Fitting an antibody to an HTH cro/C1-type domain-containing protein

A surface rich in charged and polar side chains is hard to grip, because a binder must replace the hydrogen bonds those groups make with water. This site on an HTH cro/C1-type domain-containing protein poses that problem, mixing glutamates, lysines and amides with a few nonpolar residues.

Target sequence: MKTKHYLQRYIAQKVKYLRKKQNMSQEELSERADLGLKYINQLENQNVNLTIHSLEKVISALELTPEEFFNFDSLEASSDPTDSLSLKRVNMKIKQLPVGKREKILTIFEDLLDSL

Starting antibody Fv: VH: DVQLQESGPSLVKPSQTLSLTCSVTGDYIIYGFDSWIRKFPGNRLEYMGYVNYLGIRRYNPSLKSRISITRDTSKNQYYLDLNSVTTEDTATYYCANYPEGYWGQGTLVTVSA VL: DIVLTQSPATLSVTPGNSVSLSCRASQSVGNNLHWYQQKSHESPRLLIKYADELMSGIPSRFRGRGRGTRFRLSINSVETEDFGMYFCQQRRRGRNTFGGGTKLEIK

Backbone model:
């Protein structure tokens, strides 16, 4: 019953994140992509057989290139803290900190990177 | 490397159509947003619109009824048509591509009788 | 439309000193804020995309920071080649707008 479709789940989460960041409804994004009115709802719920062609339409409607979609905000969009890259894991740990500690850590990291 | 170059008339009469060409050379980026931007006297920049990698066109609402942006991929060119120009359309016109951030040199277009 | 307000309008600096340029958005743009440099008689050049991503070939003395409505471009140890106009741009939902610019000039 339950199959792990990592890419489909990743795309669904990424589309939802980017759409909300742009203050766009699911219906509005569907219309901008020239897709059926419920398409984005079905995509975000992983209830659509997503094609590369349809994905390109959605990415274009978000005002992104494909490169930007797969790389842009990937560190901020990840919902799986066990994912493989050390940068993603560090970013997730930083986001879990209280606001005051988060700001202190970011300042320390920026100072360190500047000294290299 | 990508290079963009604007071409077209430097003088256009009011009520006519301003037509410009952007010629692209080098390793053209096929997944981009081919844009037109203009700079008015006084250094104000205005984004005019784009045609993107799927051929989708989006325009600044203030220009929507007057503007057309098209492209010809066989020539590596894209175009601006701005209808019914007035002296307020006098500006330096740039073609640009984002997100990579390539810009042409710009071409000054003066609208006067 | 989202209005971008840049300040100061003009910034005079002696080479070697550091500066910070401000861009404020009338509404949140998240990180969808980009910085351009335009020198006299040249076309604009993209310096920083998405608030803090330095473009290839841009010196590390340039740094972008900010999110939401408040953004800054910092230049550590200004060099003579850095003088010119600096513009911010937002591209939220394809509704691109530019700030009015900051002129960086020699003191």
């Amino acid at each position: 019953m339950k199959t792990k479709h990592y890419l489909q789940r990743y795309i669904a989460q990424k589309v939802k994140y980017l759409r909300k960041k742009q203050n766009m409804s699911q219906e509005e994004l569907s219309e901008r992509a020239d897709l059926g009115l419920k398409y984005i709802n079905q995509l975000e719920n992983q209830n659509v057989n997503l094609t590369i062609h349809s994905l390109e339409k959605v990415i274009s409607a978000l005002e992104l290139t494909p490169e930007e979609f797969f790389n842009f905000d990937s560190l901020e969009a990840s919902s799986d803290p066990t994912d493989s890259l050390s940068l993603k894991r560090v970013n997730m740990k930083i986001k879990q900190l209280p606001v005051g500690k988060r700001e202190k850590i970011l300042t320390i990291f920026e100072d360190l990177l500047d000294s290299l | 490397d990508v290079q963009l170059q604007e071409s077209g008339p430097s003088l256009v009469k009011p009520s006519q159509t301003l037509s410009l060409t952007c010629s692209v050379t080098g390793d053209y980026i096929i997944y981009g947003f081919d844009s037109w931007i203009r700079k008015f006297p006084g250094n104000r920049l205005e984004y005019m619109g784009y045609v993107n990698y799927l051929g989708i066109r989006r325009y600044n609402p203030s220009l929507k009824s007057r503007i057309s942006i098209t492209r010809d991929t066989s020539k590596n060119q894209y175009y601006l048509d701005l209808n019914s120009v007035t002296t307020e359309d006098t500006a330096t016109y740039y073609c640009a591509n984002y997100p990579e951030g390539y810009w042409g040199q710009g071409t000054l277009v003066t609208v006067s009788a | 439309d989202i209005v971008l307000t840049q300040s100061p309008a003009t910034l005079s600096v002696t080479p070697g000193n550091s500066v910070s340029l401000s861009c404020r958005a009338s509404q949140s743009v998240g990180n969808n804020l980009h910085w351009y440099q335009q020198k006299s008689h040249e076309s604009p050049r993209l310096l920083i995309k998405y608030a803090d991503e330095l473009m290839s070939g841009i010196p590390s003395r340039f740094r972008g920071r900010g999110r939401g409505t408040r953004f800054r471009l910092s230049i550590n140890s200004v060099e003579t080649e850095d003088f010119g106009m600096y513009f911010c741009q937002q591209r939220r939902r394809g509704r691109n707008t530019f700030g009015g610019g900051t002129k960086l000039e020699i003191k």

The prefixes H: and L: mark the binder's heavy and light chains, each numbered sequentially, and residues without a prefix belong to the target. Every structure and binding outcome here is computed rather than measured. Each trial alters the best design so far, called the working design.

In what direction, if any, would H:Y53->Q in CDR-H2 move binding?

Prediction: Downward. Neither the starting design nor the variant is placed reliably on the target, so contacts cannot explain the drop. The tyrosine stays.

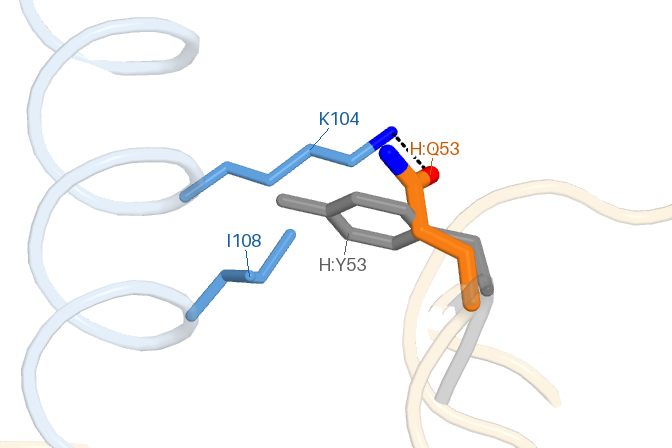
H:Y53->Q is overlaid near K104 and I108, with the old side chain gray, the new one orange and target residues blue. Dashes in these pictures mark polar contacts in a single prediction; the text follows the consensus of the predictions, so the two can differ.

How would L:N31->Q in CDR-L1 and L:N96->K in CDR-L3 together affect recognition of the target?

Prediction: Recognition improves. A credible binding arrangement emerges, in which L:Q31 makes a backbone-to-backbone hydrogen bond with K21 and L:K96 forms a salt bridge with E63. Pairing opposite charges plausibly helps, although neither change is tested alone. Both enter the working design.

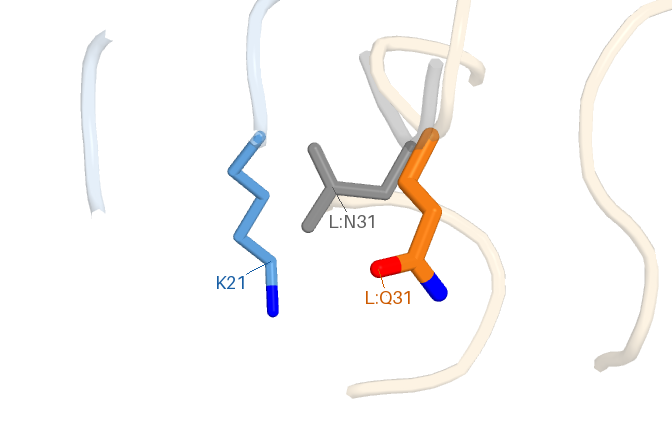
L:N31->Q is overlaid beside K21.

Would H:N52->Y in CDR-H2 with H:Y98->R in CDR-H3 make binding worse or better?

Prediction: Worse. Beforehand, H:N52 hydrogen-bonds to S60, while H:Y98 rests against T65 and E68 and hydrogen-bonds to the latter. The variant has no dependable placement and is set aside. A ring may crowd S60, or arginine may be a poor substitute for aromatic packing.

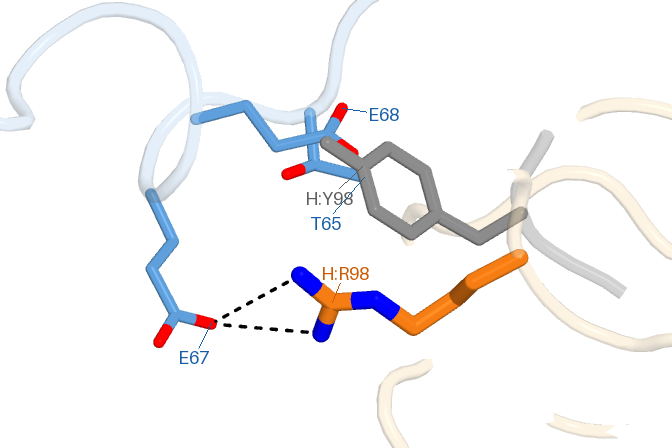
H:Y98->R is shown with T65, E67 and E68.

Which binds more tightly, the working design or its CDR-H2 variant H:L54->R?

Prediction: The working design, by a wide margin. Its leucine lies against E56 and S60, whereas the arginine variant finds no convincing fit. Despite the nearby glutamate, this spot seems to suit a compact nonpolar side chain better than a long, charged one.

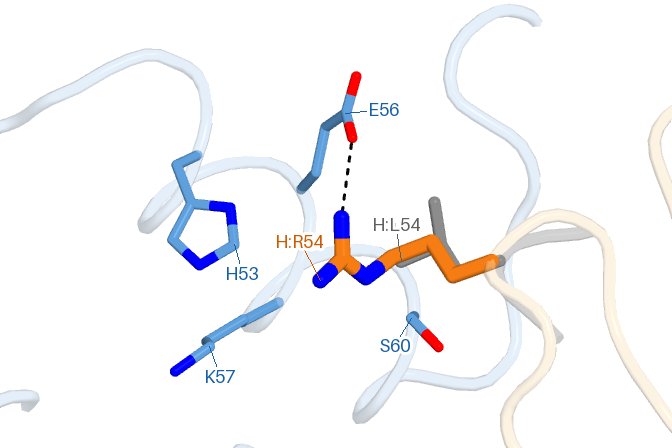
H:L54->R is shown with H53, E56, K57 and S60 of the target.

Which way, if at all, would H:Y31->R in CDR-H1 shift binding?

Prediction: It stays about level. Either side chain only grazes T65, which suggests that little depends on this position. The change is not kept.

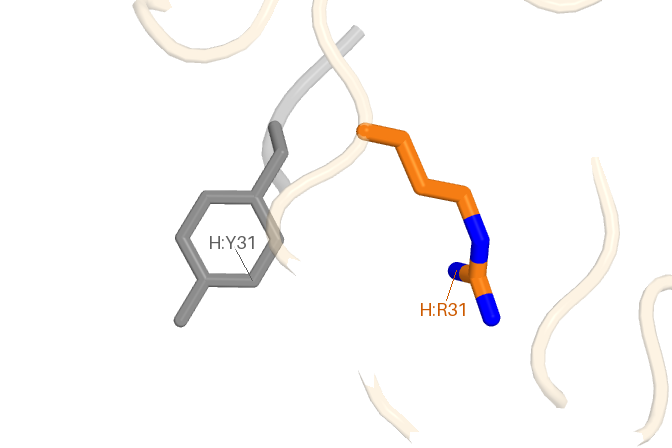
H:Y31->R is shown with no target residue close enough to draw.

What happens to recognition with H:Y53->S and, in CDR-L2, L:Y50->W?

Prediction: Recognition suffers. In the working design, H:Y53 covers S60, T65 and P66 and hydrogen-bonds to the L64 backbone, while L:Y50 lies against K21 and Q22 and hydrogen-bonds to Q22. The variant's placement is uncertain. Serine gives up a ring, and tryptophan adds bulk without a hydroxyl, so either could be responsible. Both tyrosines stay.

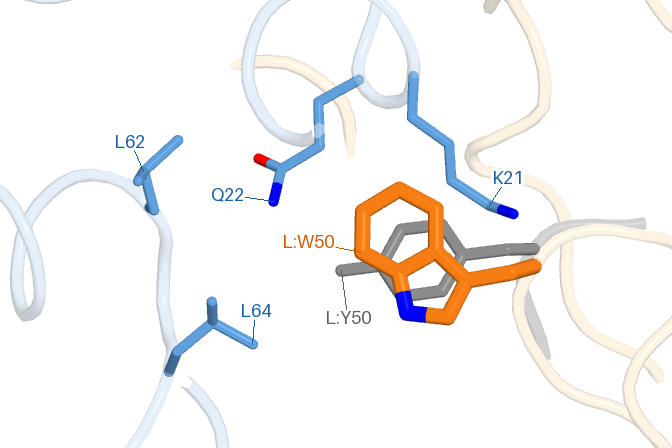
L:Y50->W is overlaid among K21, Q22, L62 and L64.

Hypothetically, would L:Y50->N alone make this a worse binder or a better one?

Prediction: Worse. Asparagine merely brushes K21, losing the tyrosine's packing and its hydrogen bond to Q22. An amide can make such bonds, but this one is probably too short to reach. The working design is unchanged.

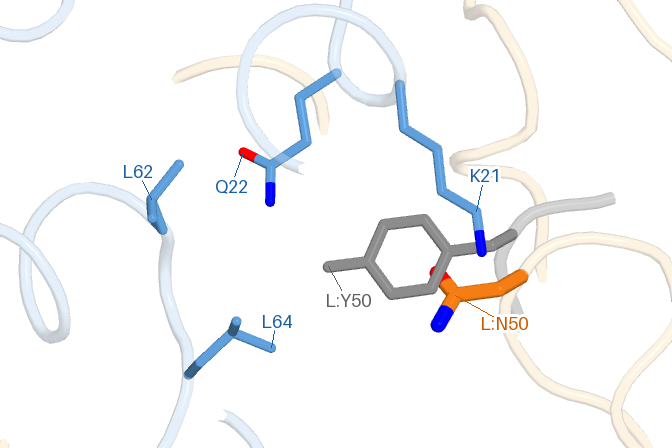
L:Y50->N is shown with K21, Q22, L62 and L64.

Compare the working design with a variant carrying H:F33->H in CDR-H1 plus L:R92->N and L:K96->N in CDR-L3: which binds more tightly?

Prediction: The working design, by far. There, H:F33 sits against S60, E63 and L64, L:K96 pairs with E63, and L:R92 skims Q22 and N23. The variant cannot be positioned with confidence. A smaller, more polar ring and the removal of a salt bridge are both plausible causes.

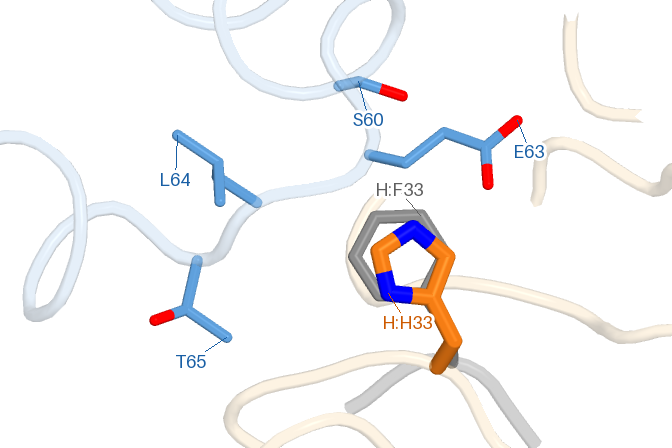
H:F33->H is shown with S60, E63, L64 and T65.

In what direction, if any, would L:R92->N by itself move binding?

Prediction: Upward. Where arginine makes only glancing contact, asparagine nestles against N23 and hydrogen-bonds to it, and neighbouring L:R93 gains contact with M24. The short amide appears well matched to this polar loop. The preceding loss therefore probably stems from one or both of the other changes. L:N92 is kept.

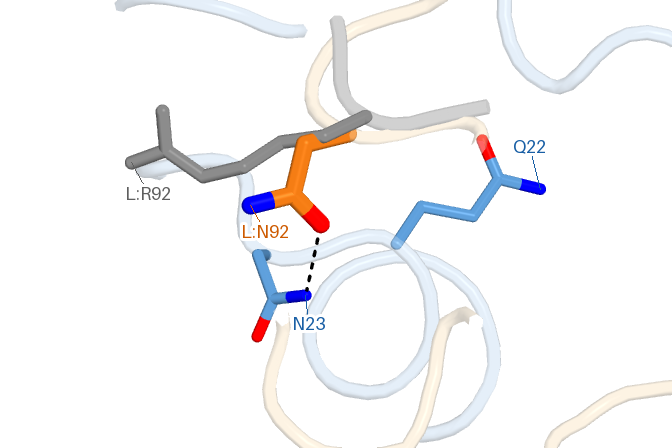
L:R92->N is overlaid beside Q22 and N23.

How does recognition respond to H:N52->D, H:Y53->W and H:I56->T, all in CDR-H2?

Prediction: It improves. H:D52 preserves the hydrogen bond to S60, and H:T56, like the isoleucine, hardly meets that residue. H:W53 retains the tyrosine's bond to the L64 backbone and its contacts with S60, T65 and P66, while trading packing against L64 for E56 and I59. Elsewhere, H:L54 gains contact with S60, and L:R93 loses a backbone hydrogen bond with Q22. The broader ring may help by covering more of the helix, but its contribution is not isolated. All three changes are carried forward.

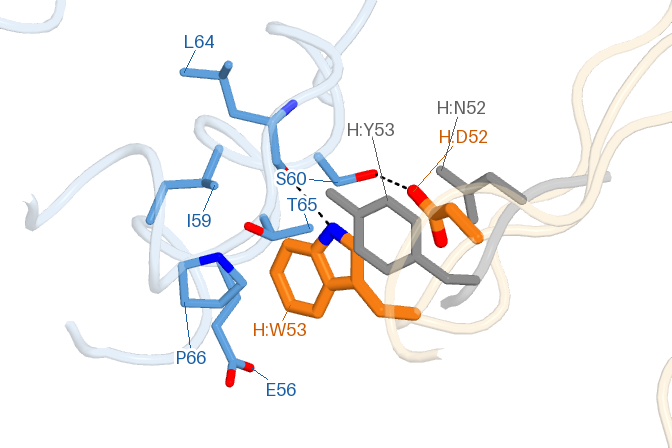
H:Y53->W and H:N52->D are shown with E56, I59, S60, L64, T65 and P66.

Would H:R58->Y in CDR-H2 leave binding worse or better?

Prediction: Worse. Despite their like charges, H:R58 lies against R32 and hydrogen-bonds to its backbone. Tyrosine makes no lasting contact, and the bond between L:N92 and N23 also disappears. New contacts from H:F33 to T65 and from L:Q31 to K21 apparently fail to compensate, and the arginine stays.

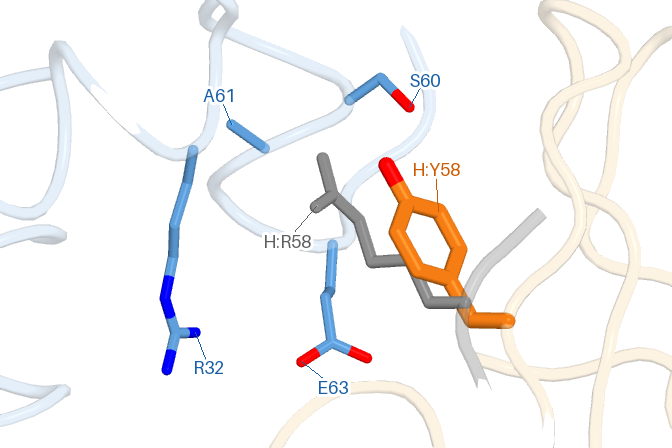
H:R58->Y is shown with R32, S60, A61 and E63.

Which holds the target more tightly, the working design or a variant with H:Y31->N and, in CDR-H3, H:P99->H?

Prediction: Neither; they look about equivalent. H:N31 still only grazes T65. Histidine exchanges the proline's packing against T65 and E68 for hydrogen bonds to E68 and the E63 backbone. H:F33 also meets T65, and H:Y50 bonds to R32. The new bonds may only repay the lost packing and the cost of shedding water. Neither change is kept.

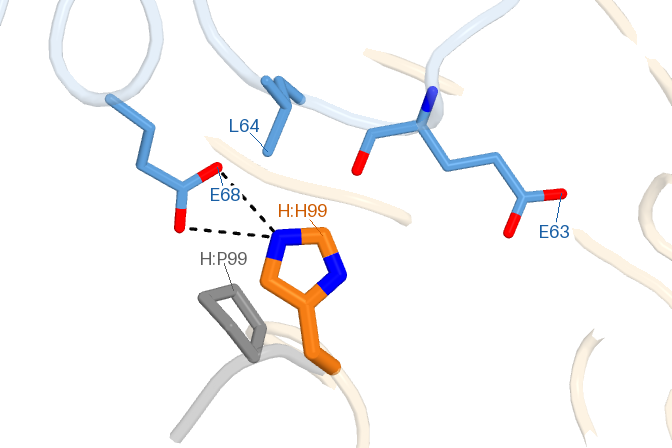
H:P99->H is overlaid near E63, L64 and E68.

Where, if anywhere, would H:Y28->S in CDR-H1 take binding?

Prediction: Upward. Neither residue touches the target consistently, although H:F33 gains packing against T65. The loop may settle differently, but that contact also appears in variants that do not improve, so the gain remains unexplained. H:S28 joins the working design.

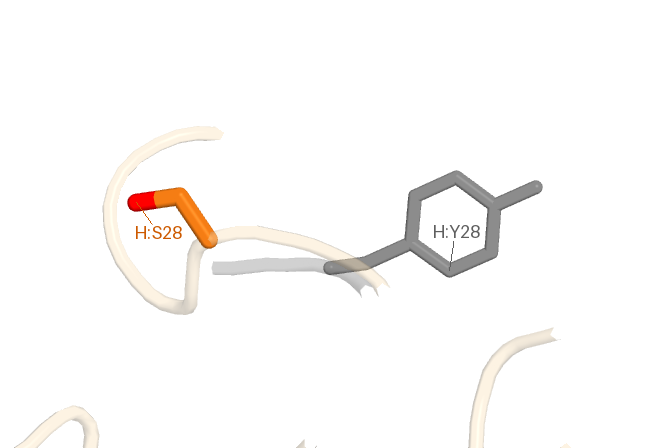
H:Y28->S is shown with no target residue within drawing distance.

What effect would H:Y50->F and H:W53->Y in CDR-H2 have on recognition?

Prediction: Recognition suffers greatly. H:F50 still rests on E63 but lacks the hydroxyl to hydrogen-bond with it. H:Y53 bonds to the backbones of S60 and L64, yet no longer covers E56 and I59. Either loss could matter, and added packing of L:Y50 against Q22 does not appear to offset them. Both changes are dropped.

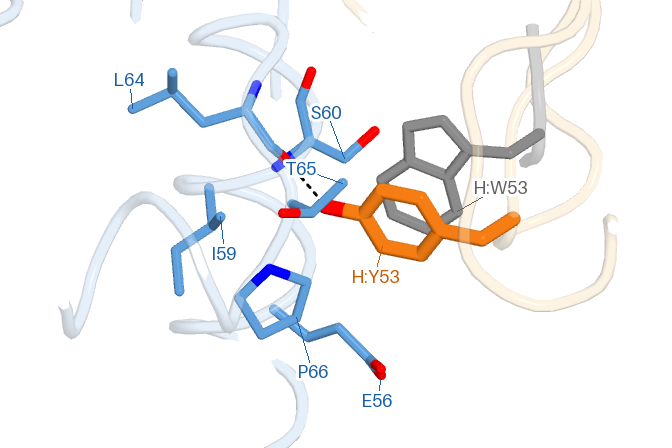
H:W53->Y is shown with E56, I59, S60, L64, T65 and P66.

Would L:G30->D in CDR-L1 with L:L54->F in CDR-L2 make binding worse or better?

Prediction: Neither, to any clear degree. L:G30 brushes N23, and L:D30 is just as marginal beside K20 and K21. L:F54 reaches Q96, whereas the leucine has no stable partner. That gain may be cancelled at Q22, which loses its contact with L:N32 and its hydrogen bond to L:Y50. L:K96 also ceases to sit near R32. The working design stands.

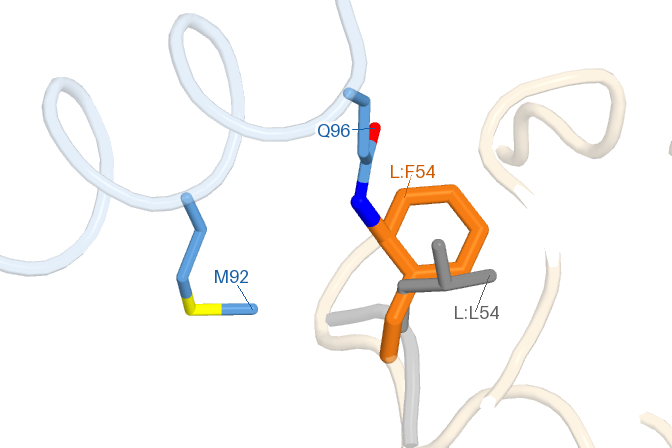
L:L54->F is overlaid near M92 and Q96.

Compare the CDR-H3 variant H:E100->K with the working design: which binds more tightly?

Prediction: Neither; they look much alike. Neither side chain engages the target steadily, which may be why the charge reversal is tolerated. Elsewhere, L:K49 forms a salt bridge with E68, L:Q31 meets K21, L:Y50 rests against Q22, and L:K96 parts from R32, with little net effect. The change is not adopted.

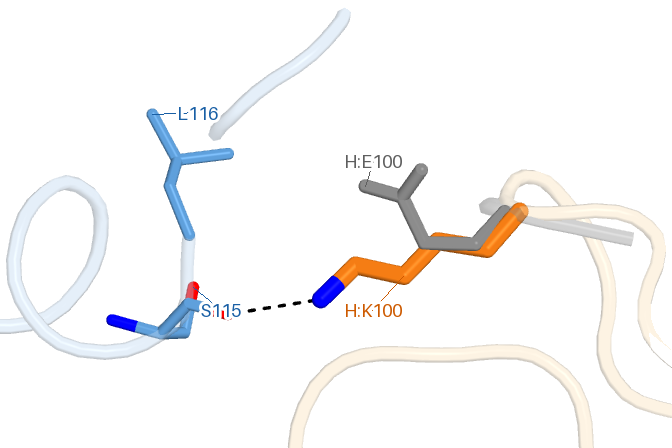
H:E100->K is overlaid near S115 and L116.

The best design overall carries H:Y28->S, H:N52->D, H:Y53->W, H:I56->T, L:N31->Q, L:R92->N and L:N96->K. It is predicted to bind far better than the start, with moderate confidence in the modelled interface.

Final sequence: VH: DVQLQESGPSLVKPSQTLSLTCSVTGDSIIYGFDSWIRKFPGNRLEYMGYVDWLGTRRYNPSLKSRISITRDTSKNQYYLDLNSVTTEDTATYYCANYPEGYWGQGTLVTVSA VL: DIVLTQSPATLSVTPGNSVSLSCRASQSVGQNLHWYQQKSHESPRLLIKYADELMSGIPSRFRGRGRGTRFRLSINSVETEDFGMYFCQQRNRGRKTFGGGTKLEIK

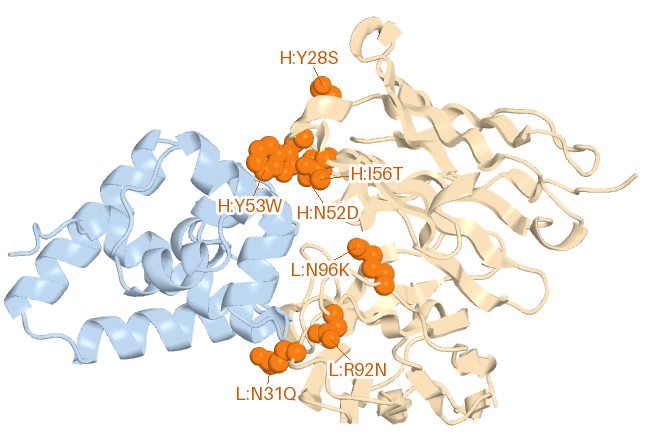
The final complex shows the target in pale blue and the binder in pale orange, with side chains that differ from the start as orange spheres.

The predictions favor aromatic and nonpolar cover over the stretch from E56 to P66: a broad ring at H:53 that also bonds to the L64 backbone, leucine at H:54 and phenylalanine at H:33, with a small polar residue at H:52 bonding to S60. Around this patch they favor polar partners of suitable reach, namely H:Y50 and L:K96 for E63, L:Y50 for K21 and Q22, L:N92 for N23, and H:R58 for the R32 backbone. Single changes support H:L54, H:R58, L:Y50, L:N92 and the noncontacting H:S28, while the other preferences rest on combined changes. Salt bridges from L:E53 to K21 and from L:R93 to E28 are modelled but untested.

The predictions argue against replacing the H:54 leucine with arginine, shrinking the contacting rings at H:53 and L:50 to small polar groups, or removing H:R58 merely because it lies near another positive charge.